# Designing a nanobody against 5-hydroxyisourate hydrolase

The target is 5-hydroxyisourate hydrolase: MASGMRSPITSHVLDAQRGQPAQGVRVELKRENPSTQSWDFVSTDTTNKDGRAVALLPPGSQVEPGLYVMRFYTQAYFTELDQKSFYPFVEVHFCVDQPSDHYHIPLLLSSHSYTTYRGS

The starting nanobody, numbered sequentially along its chain: QLQLQESGPGLVKPSETLSLTCTVSGGSTGPIIDLRGWIRQPPGKGLEWIGHIINGGTTHYNPSLENRVTISVDTSKNQFSLKLSSVTAADTAVYYCARMLVYYEDGDSYFEYYRGQGTLVTVSS

The predicted pose of the binder on its target:
């Protein structure tokens, strides 16, 4: 087992324009309530100096299965850099089916583009 | 080690096309994302994103330039290029090619970023 000292849901945000981690991006995690089909708040975090959100869930915990959305407050990030950005925020939806797996939600940013991918 | 070098004319007349090539030397294996792009810095101003191409396929351009810009890749020569048409004095800048390589391993991602030395292009009549 790799170190059990990290959240089972993590993110990594990179600034593709500057070639550096995107530090200070606020991230919100929500889960769909299957009974009401509304989105319940799960947690919030802010990317660290390496551009990582590592404290979204308790380290070593299992993930409740379901539909999740991660919201990245990307416009605020670019505003702090005195730069225009097209997107007010970015949301990435994903599914959790295996509670013991690790889920990594990456985001690559430019001012008018973003990219996400599924790791292998 | 991977290196990038810009080449192309340093002087371009107004209304003509600015054309630059980035030559990549060295190699890498296994990135999940390979982002090849161009940025510029006008004299005394901040960096401006021009655009990039993802994995040699999809292109994204700054909307302020998108009607005038083309980025393309020649994998056989390990090069990628920028063409910016209908230039004016406002296009005078130091132009940089850049490449971001993103790797995914064991639940985490890592990246490498390379940028050329930059080349000044002056638009002057």
């Amino acid at each position: 087992m790799a170190s059990g000292m990290r959240s089972p849901i993590t993110s990594h945000v990179l600034d593709a324009q500057r070639g550096q981690p995107a530090q200070g991006v606020r991230v919100e995690l929500k889960r769909e309530n299957p009974s009401t089909q509304s989105w319940d708040f799960v947690s919030t975090d802010t990317t660290n100096k390496d551009g990582r959100a590592v404290a979204l869930l308790p380290p070593g915990s299992q993930v409740e299965p379901g539909l999740y959305v991660m919201r990245f407050y990307t416009q605020a990030y670019f505003t702090e850099l005195d730069q225009k950005s097209f997107y007010p925020f970015v949301e990435v939806h994903f599914c959790v089916d295996q509670p013991s797996d690790h889920y990594h939600i990456p985001l690559l940013l430019s001012s008018h583009s973003y990219t996400t991918y599924r790791g292998s | 080690q991977l290196q990038l070098q810009e080449s192309g004319p340093g002087l371009v007349k107004p209304s003509e096309t600015l054309s630059l090539t980035c030559t990549v030397s060295g190699g890498s294996t296994g990135p999940i994302i390979d982002l090849r792009g161009w940025i510029r810095q006008p004299p005394g101003k901040g960096l401006e994103w021009i655009g990039h191409i993802i994995n040699g396929g999809t292109t994204h351009y700054n909307p302020s330039l998108e009607n005038r810009v083309t980025i393309s890749v020649d994998t056989s020569k390990n090069q990628f290029s920028l063409k910016l048409s209908s230039v004016t004095a406002a296009d005078t800048a130091v132009y940089y090619c850049a490449r971001m390589l993103v790797y995914y391993e064991d639940g985490d991602s890592y990246f490498e970023y390379y940028r050329g030395q930059g080349t000044l292009v002056t638009v002057s009549s």

All structures and outcomes here are computational predictions, and none has been confirmed by experiment.

## Trial 1

Is predicted binding impaired by D108E + S109D, in the binder's CDR3 loop?

Result: Not at all; it's enhanced. The longer E108 keeps the salt bridge to target R52, adds one to R6 and lies against H102 and H104. D109 retains the serine's side-chain hydrogen bonds to target H12 and H104, loses a backbone bond to H12 and gains a hydrogen bond to Y117. Acidic groups seem to suit this patch of arginines and histidines, though neither substitution is tested alone. Both enter the baseline, the best design so far, from which each trial starts.

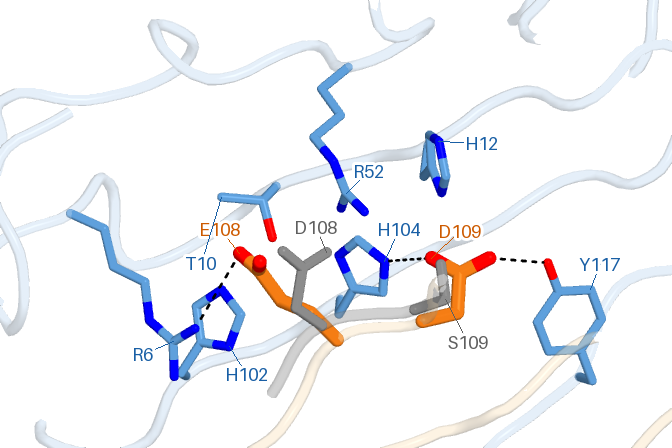
D108E + S109D, with old side chains in gray, new ones in orange, and target residues including R6, H12, R52 and Y117 in blue. Each close-up shows one of several predicted models, with close polar atoms joined by dashes; some don't hold up in repeat predictions, and the text doesn't count them.

## Trial 2

Does F111L, in CDR3, reduce how well the binder is predicted to hold the target?

Result: Yes, the modelled hold is reduced. F111 spans target L14, Q20 and P21, whereas leucine reaches only L14. Hydrophobicity alone seems insufficient without the breadth of the ring. The baseline keeps F111.

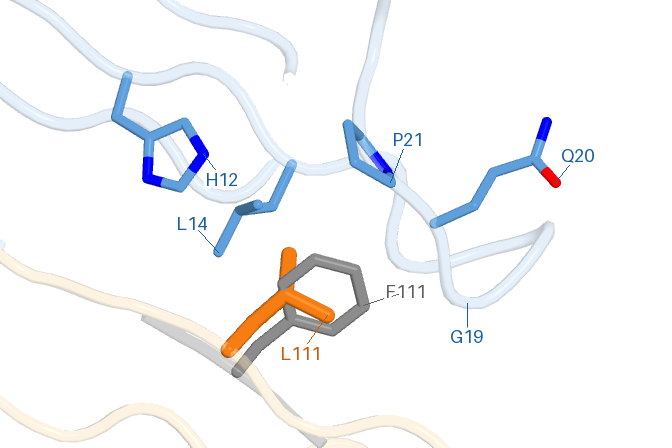
F111L beside target L14, Q20 and P21.

## Trial 3

Is computed binding enhanced by the CDR3 variant D109Q?

Result: No, it is greatly diminished. Glutamine still hydrogen-bonds to target H12 and Y117 but no longer to H104, and binder Y104 loses its contact with target Y117. A longer, neutral side chain probably fits this polar site less well than aspartate, which stays.

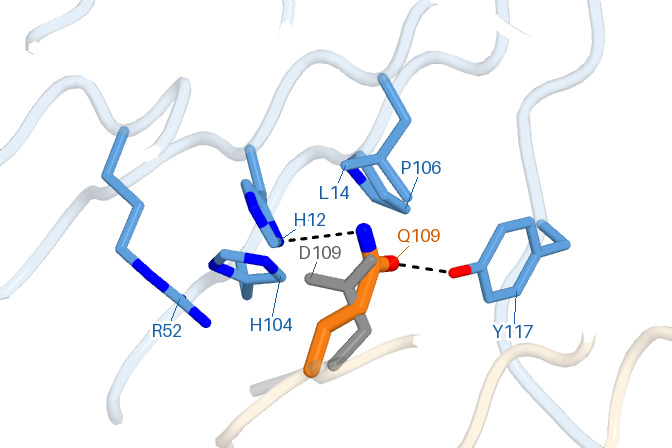
D109Q among target H12, R52, H104 and Y117.

## Trial 4

Is modelled binding impaired by I33P, in CDR1?

Result: Yes, severely. Proline touches target L108 and Y117 just as isoleucine does, so the contacts do not explain the loss. Proline restricts the backbone and lacks an amide hydrogen, which may strain the loop. I33 stays.

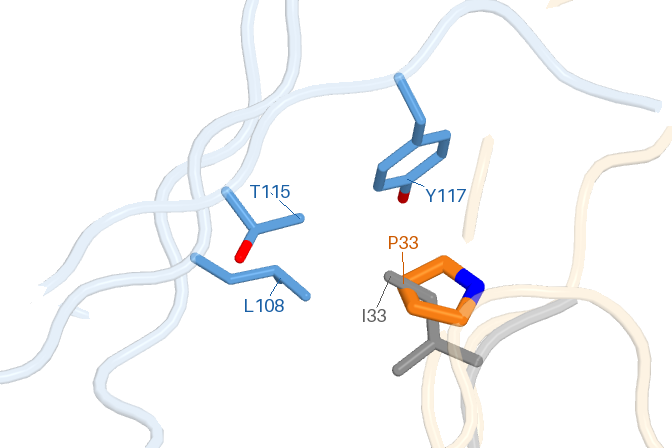
I33P near target L108, T115 and Y117.

## Trial 5

Does I33T + H52R + I54F, across CDR1 and CDR2, loosen the predicted hold?

Result: Yes, the computed hold is far weaker. In CDR2, the new arginine hydrogen-bonds to target S110 and S113, and F54 settles against target T115, where the old residues made only glancing contact. In CDR1, however, T33 loses target Y117 and only grazes L108. That lost hydrophobic contact may outweigh the gains, although the bulkier CDR2 residues could also be responsible. The baseline is unchanged.

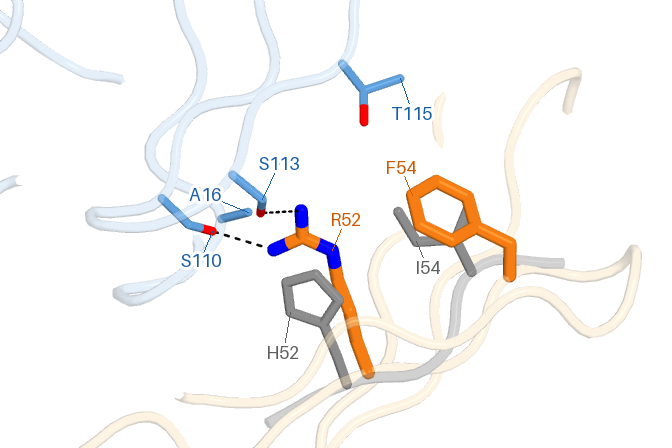
H52R + I54F with target A16, S110, S113 and T115.

## Trial 6

Does the CDR3 variant Y104Q + D109S enhance predicted binding?

Result: No, it is diminished. Binder Y104 rests against target H104, Y117, R118 and G119, and glutamine keeps only G119. Returning to serine at 109 preserves hydrogen bonds to target H12 and H104 but gives up Y117. Both substitutions thus withdraw from the same target tyrosine, a plausible cost that new hydrogen bonds from binder E108 do not offset. Neither is kept.

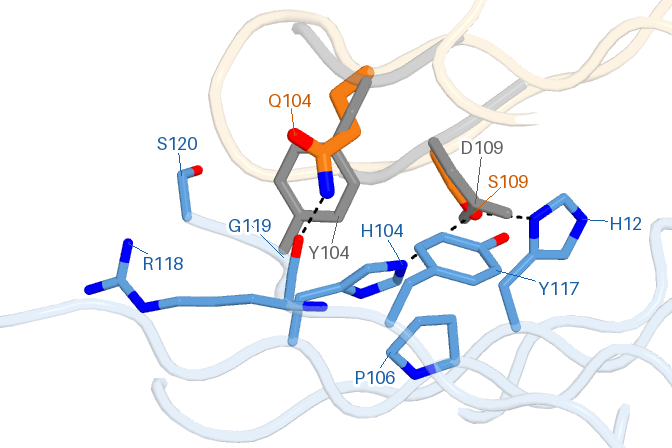
Y104Q + D109S near target H12, H104, Y117 and G119.

## Trial 7

Is computed binding impaired by I33L + G107P + D109E, in CDR1 and CDR3?

Result: Yes, greatly. The variant cannot be placed reliably on the target, so its contacts are unknown. The substitutions alter I33, which lies on target L108 and Y117; G107, whose backbone bonds to target H102; and D109, with its hydrogen-bond network. Any of them could be at fault, and all are dropped.

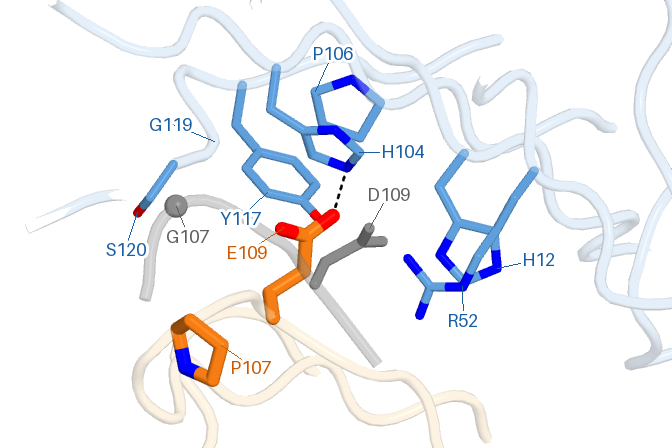
G107P + D109E with target H12, R52, H104 and Y117.

## Trial 8

Does M100K + E108W, in CDR3, reduce the modelled hold on the target?

Result: Yes, by a wide margin. Tryptophan lies against target R6, T10, R52 and V54 but cannot form the glutamate's salt bridges. K100 keeps the methionine's contact with target G19 and adds A16. Losing the charge pairing is a likely cause, though a lysine beside nonpolar surface may also contribute. The baseline stands.

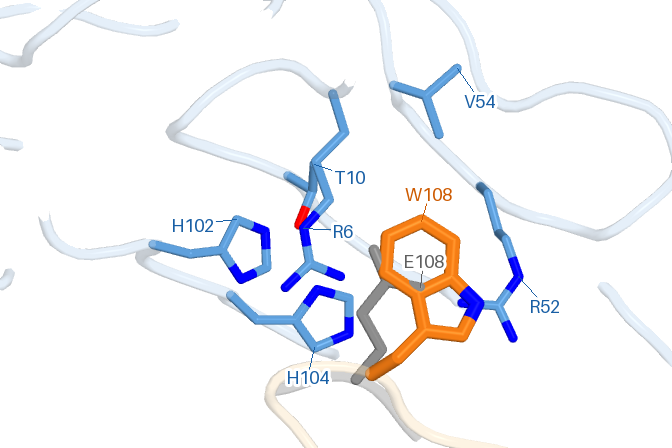
E108W among target R6, T10, R52 and V54.

## Trial 9

Is predicted binding enhanced by the CDR3 variant M100E + Y113S?

Result: No, diminished. Both original residues touch target G19. The new serine still does, and hydrogen-bonds to its backbone, while E100 shifts to target L14 and A16. Binder Y104 also loses contact with target H104 and Y117. Placing a charge against nonpolar side chains may be costly, as may removing the tyrosine ring. Neither substitution is retained.

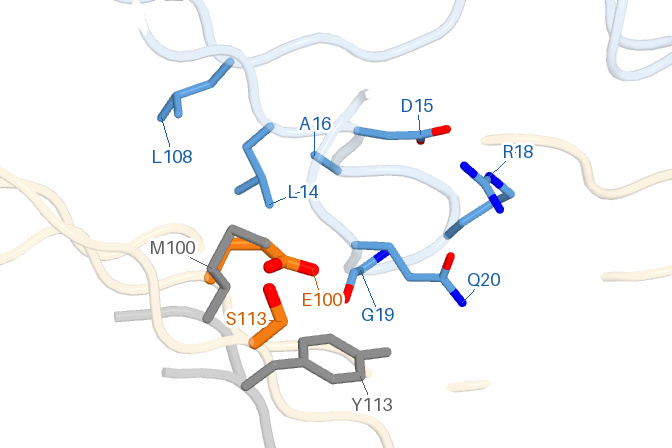
M100E + Y113S beside target L14, A16 and G19.

## Trial 10

Is modelled binding impaired by Y104R + F111W + Y113M, all in CDR3?

Result: Yes, severely, and no dependable bound arrangement emerges. In the baseline, these aromatic residues cover target surface that includes L14, G19, P21 and Y117. Changing their size and charge together may spoil that fit, but there are no trustworthy new contacts to show how. The baseline stays.

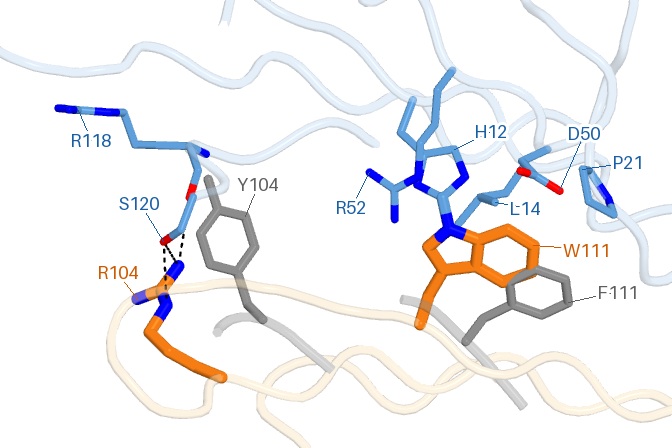
Y104R + F111W with target H12, L14, P21 and R118.

## Trial 11

Does I33M, in CDR1, weaken the binder's predicted hold?

Result: Yes, the computed hold is reduced. Methionine still meets target L108 and Y117, but binder Y104 and D109 no longer nestle against that tyrosine. A flexible, unbranched chain may support this cluster less well than isoleucine, which is kept.

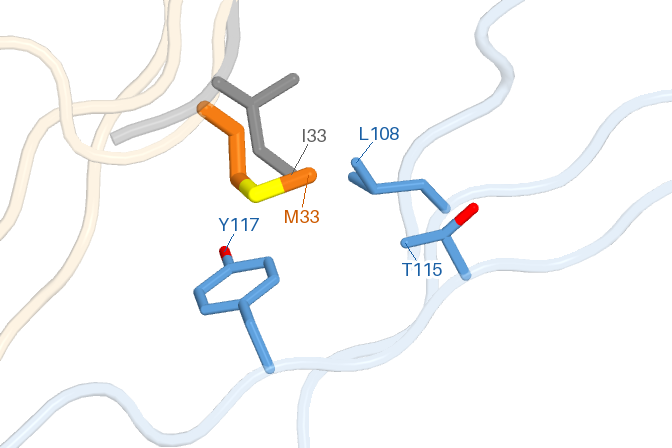
I33M near target L108, T115 and Y117.

## Trial 12

Is computed binding enhanced by the CDR3 variant V102I?

Result: Yes, enhanced. In the baseline, valine contacts only target Y117, while isoleucine also reaches L14 and L108. The added carbon appears to fill a hydrophobic space while preserving the branch next to the backbone. Because it is made alone, V102I earns the credit, and it joins the baseline.

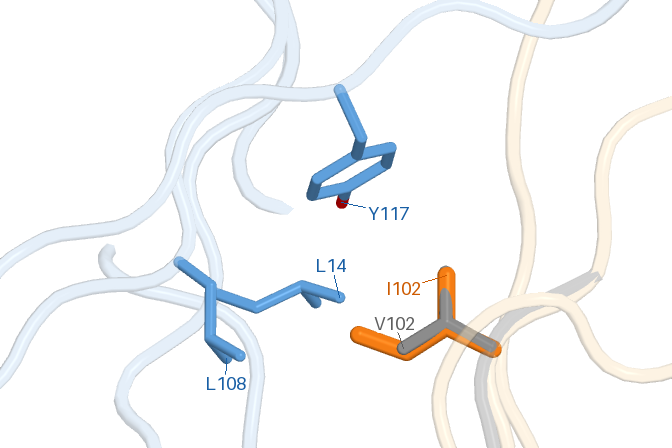
V102I among target L14, L108 and Y117.

## Trial 13

Is predicted binding impaired by E108S + F111I, in CDR3?

Result: Yes, impaired. Serine offers a hydrogen bond to target R52 in place of salt bridges to R6 and R52. I111 touches target H12 and L14 but misses Q20 and P21, much as leucine does. Binder D109 picks up a salt bridge to target R52, apparently too little to compensate. Both substitutions are dropped.

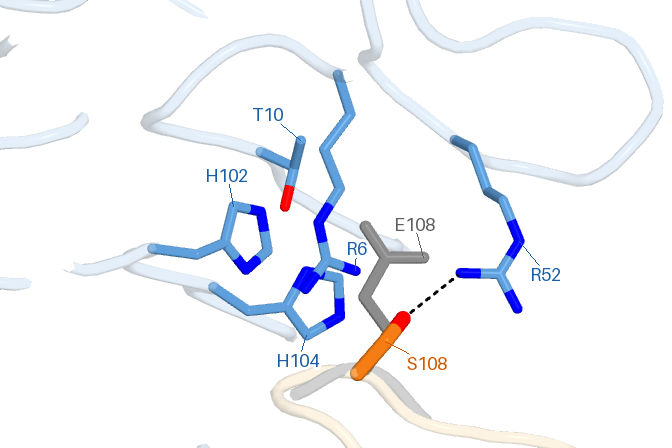
E108S near target R6, T10 and R52.

## Trial 14

Does R36E + I54L + G57R, across CDR1 and CDR2, reduce the modelled hold?

Result: No, the predicted hold becomes firmer. Direct contacts do not explain it: binder positions 36 and 57 make no lasting contact before or after, and 54 only brushes target T115 either way. Binder L35 does gain contact with target L108, so the loops may settle differently. No single substitution can be credited, and all three enter the baseline.

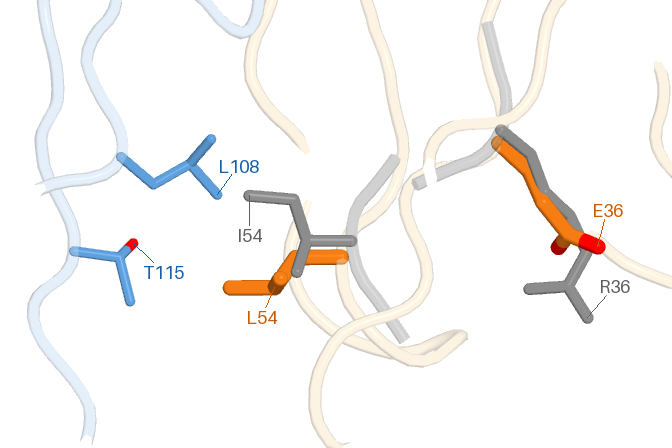
R36E + I54L with target L108 and T115.

## Trial 15

Does the CDR1 variant I33V enhance predicted binding?

Result: No, it is essentially unaltered. Valine keeps target Y117 and lets go of L108. Set beside proline and methionine, which touch both yet fare worse, this suggests that a nonpolar side chain branched at its beta carbon matters more here than reach. The baseline keeps I33.

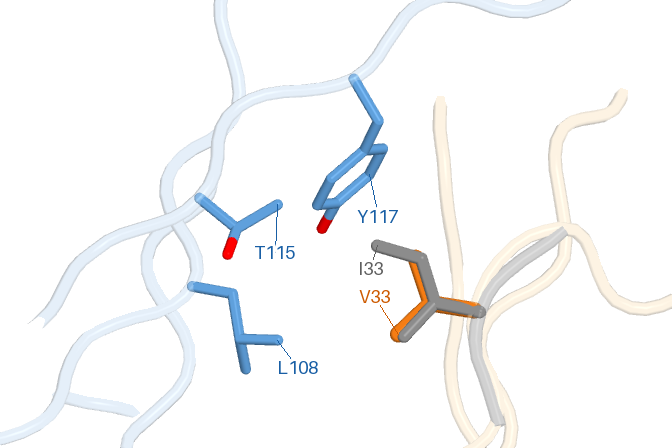
I33V beside target L108, T115 and Y117.

## Trial 16

Is computed binding impaired by M100D + Y110S + F111V, in CDR3?

Result: Yes, greatly. D100 loses target G19 and scarcely reaches A16, while V111 keeps target L14 but gives up Q20 and P21. Binder position 110 only skims target R52 with either residue. The loss fits earlier trials that shrink F111 or put a charge at 100, though the effects cannot be separated. The baseline stands.

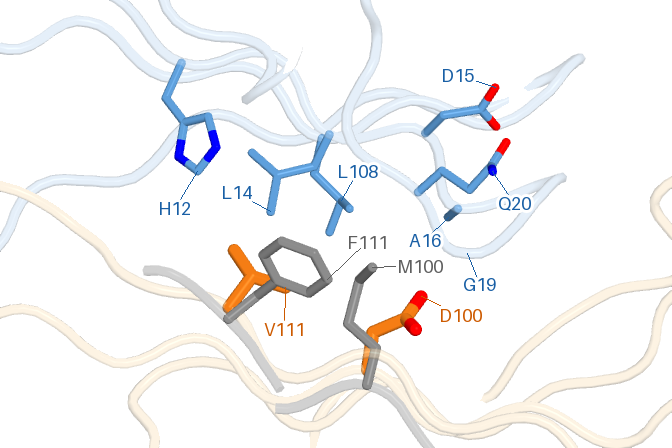
M100D + F111V near target L14, A16, G19 and Q20.

## Trial 17

Does H52R + G107L, in CDR2 and CDR3, loosen the predicted hold?

Result: Yes, the modelled hold is much reduced. This time the new arginine only grazes the target, like the histidine it replaces. L107 leans on target H102 without the glycine's backbone hydrogen bond, and binder E108 comes away from target H102 and H104. Glycine may allow a loop shape that larger residues disfavor, although H52R could share the blame. Neither is kept.

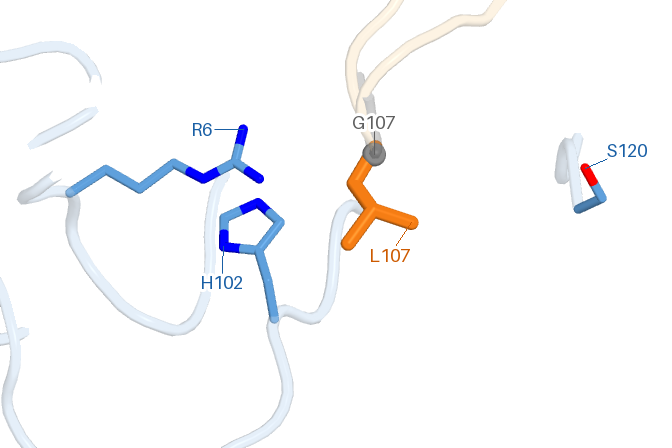
G107L with target R6, H102 and S120.

## Trial 18

Is modelled binding enhanced by the CDR3 variant Y104F + G107R + E108L?

Result: No, it is sharply diminished. R107 forms a salt bridge with target D101 but loses the backbone bond to H102. Leucine at binder position 108 forfeits the salt bridges to target R6 and R52 and the hydrogen bond to T10. F104 retains only target G19. The new charge pair seems a poor exchange for these losses, and the baseline is unchanged.

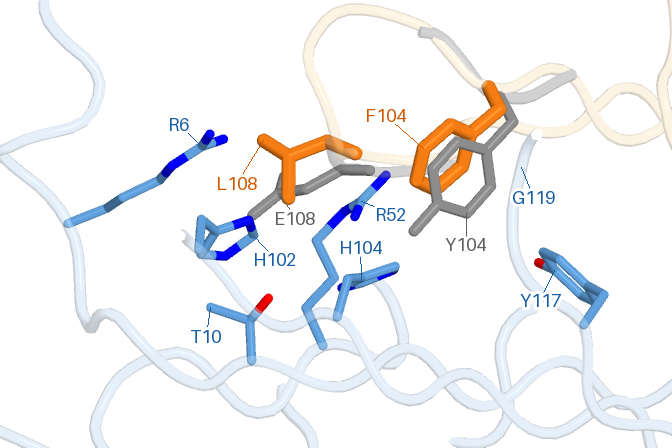
Y104F + E108L among target R6, T10, R52, Y117 and G119.

## The final design

The best design comes from trial 14. It carries R36E + I54L + G57R + V102I + D108E + S109D and is predicted to bind far better than the starting nanobody, with a confidently modelled interface.

Its sequence is: QLQLQESGPGLVKPSETLSLTCTVSGGSTGPIIDLEGWIRQPPGKGLEWIGHILNGRTTHYNPSLENRVTISVDTSKNQFSLKLSSVTAADTAVYYCARMLIYYEDGEDYFEYYRGQGTLVTVSS

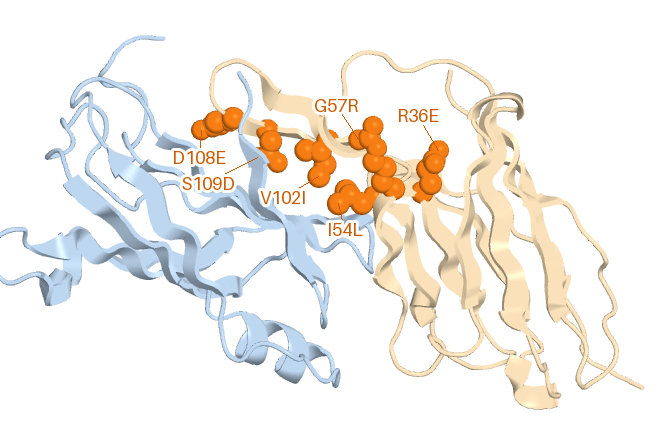
The final complex, with the target in pale blue, the binder in pale orange and side chains that differ from the start as orange spheres.

## What this target wants from a binder

The predictions favor a CDR3 that brings acidic residues to the target's arginines and histidines. Glutamate at binder position 108 reaches target R6 and R52, while the shorter aspartate at 109 hydrogen-bonds to target H12, H104 and Y117. Beside them, glycine at 107 offers its backbone to target H102.

For the target's hydrophobic surface of L14, L108 and Y117, they favor beta-branched nonpolar residues: isoleucine at binder position 102, and isoleucine or valine at 33. The binder's aromatic Y104 and F111 extend that coverage. E36, L54 and R57 are favored as a group, perhaps through an indirect effect.

The predictions argue most directly against proline or methionine at binder position 33, glutamine at 109 and leucine at 111. Less certainly, because the evidence comes from combined substitutions, they disfavor a charge at 100, arginine at 52, and replacing Y104, G107 or the acid at 108. New contacts elsewhere are unlikely to repay the loss of these salt bridges or this close hydrophobic fit.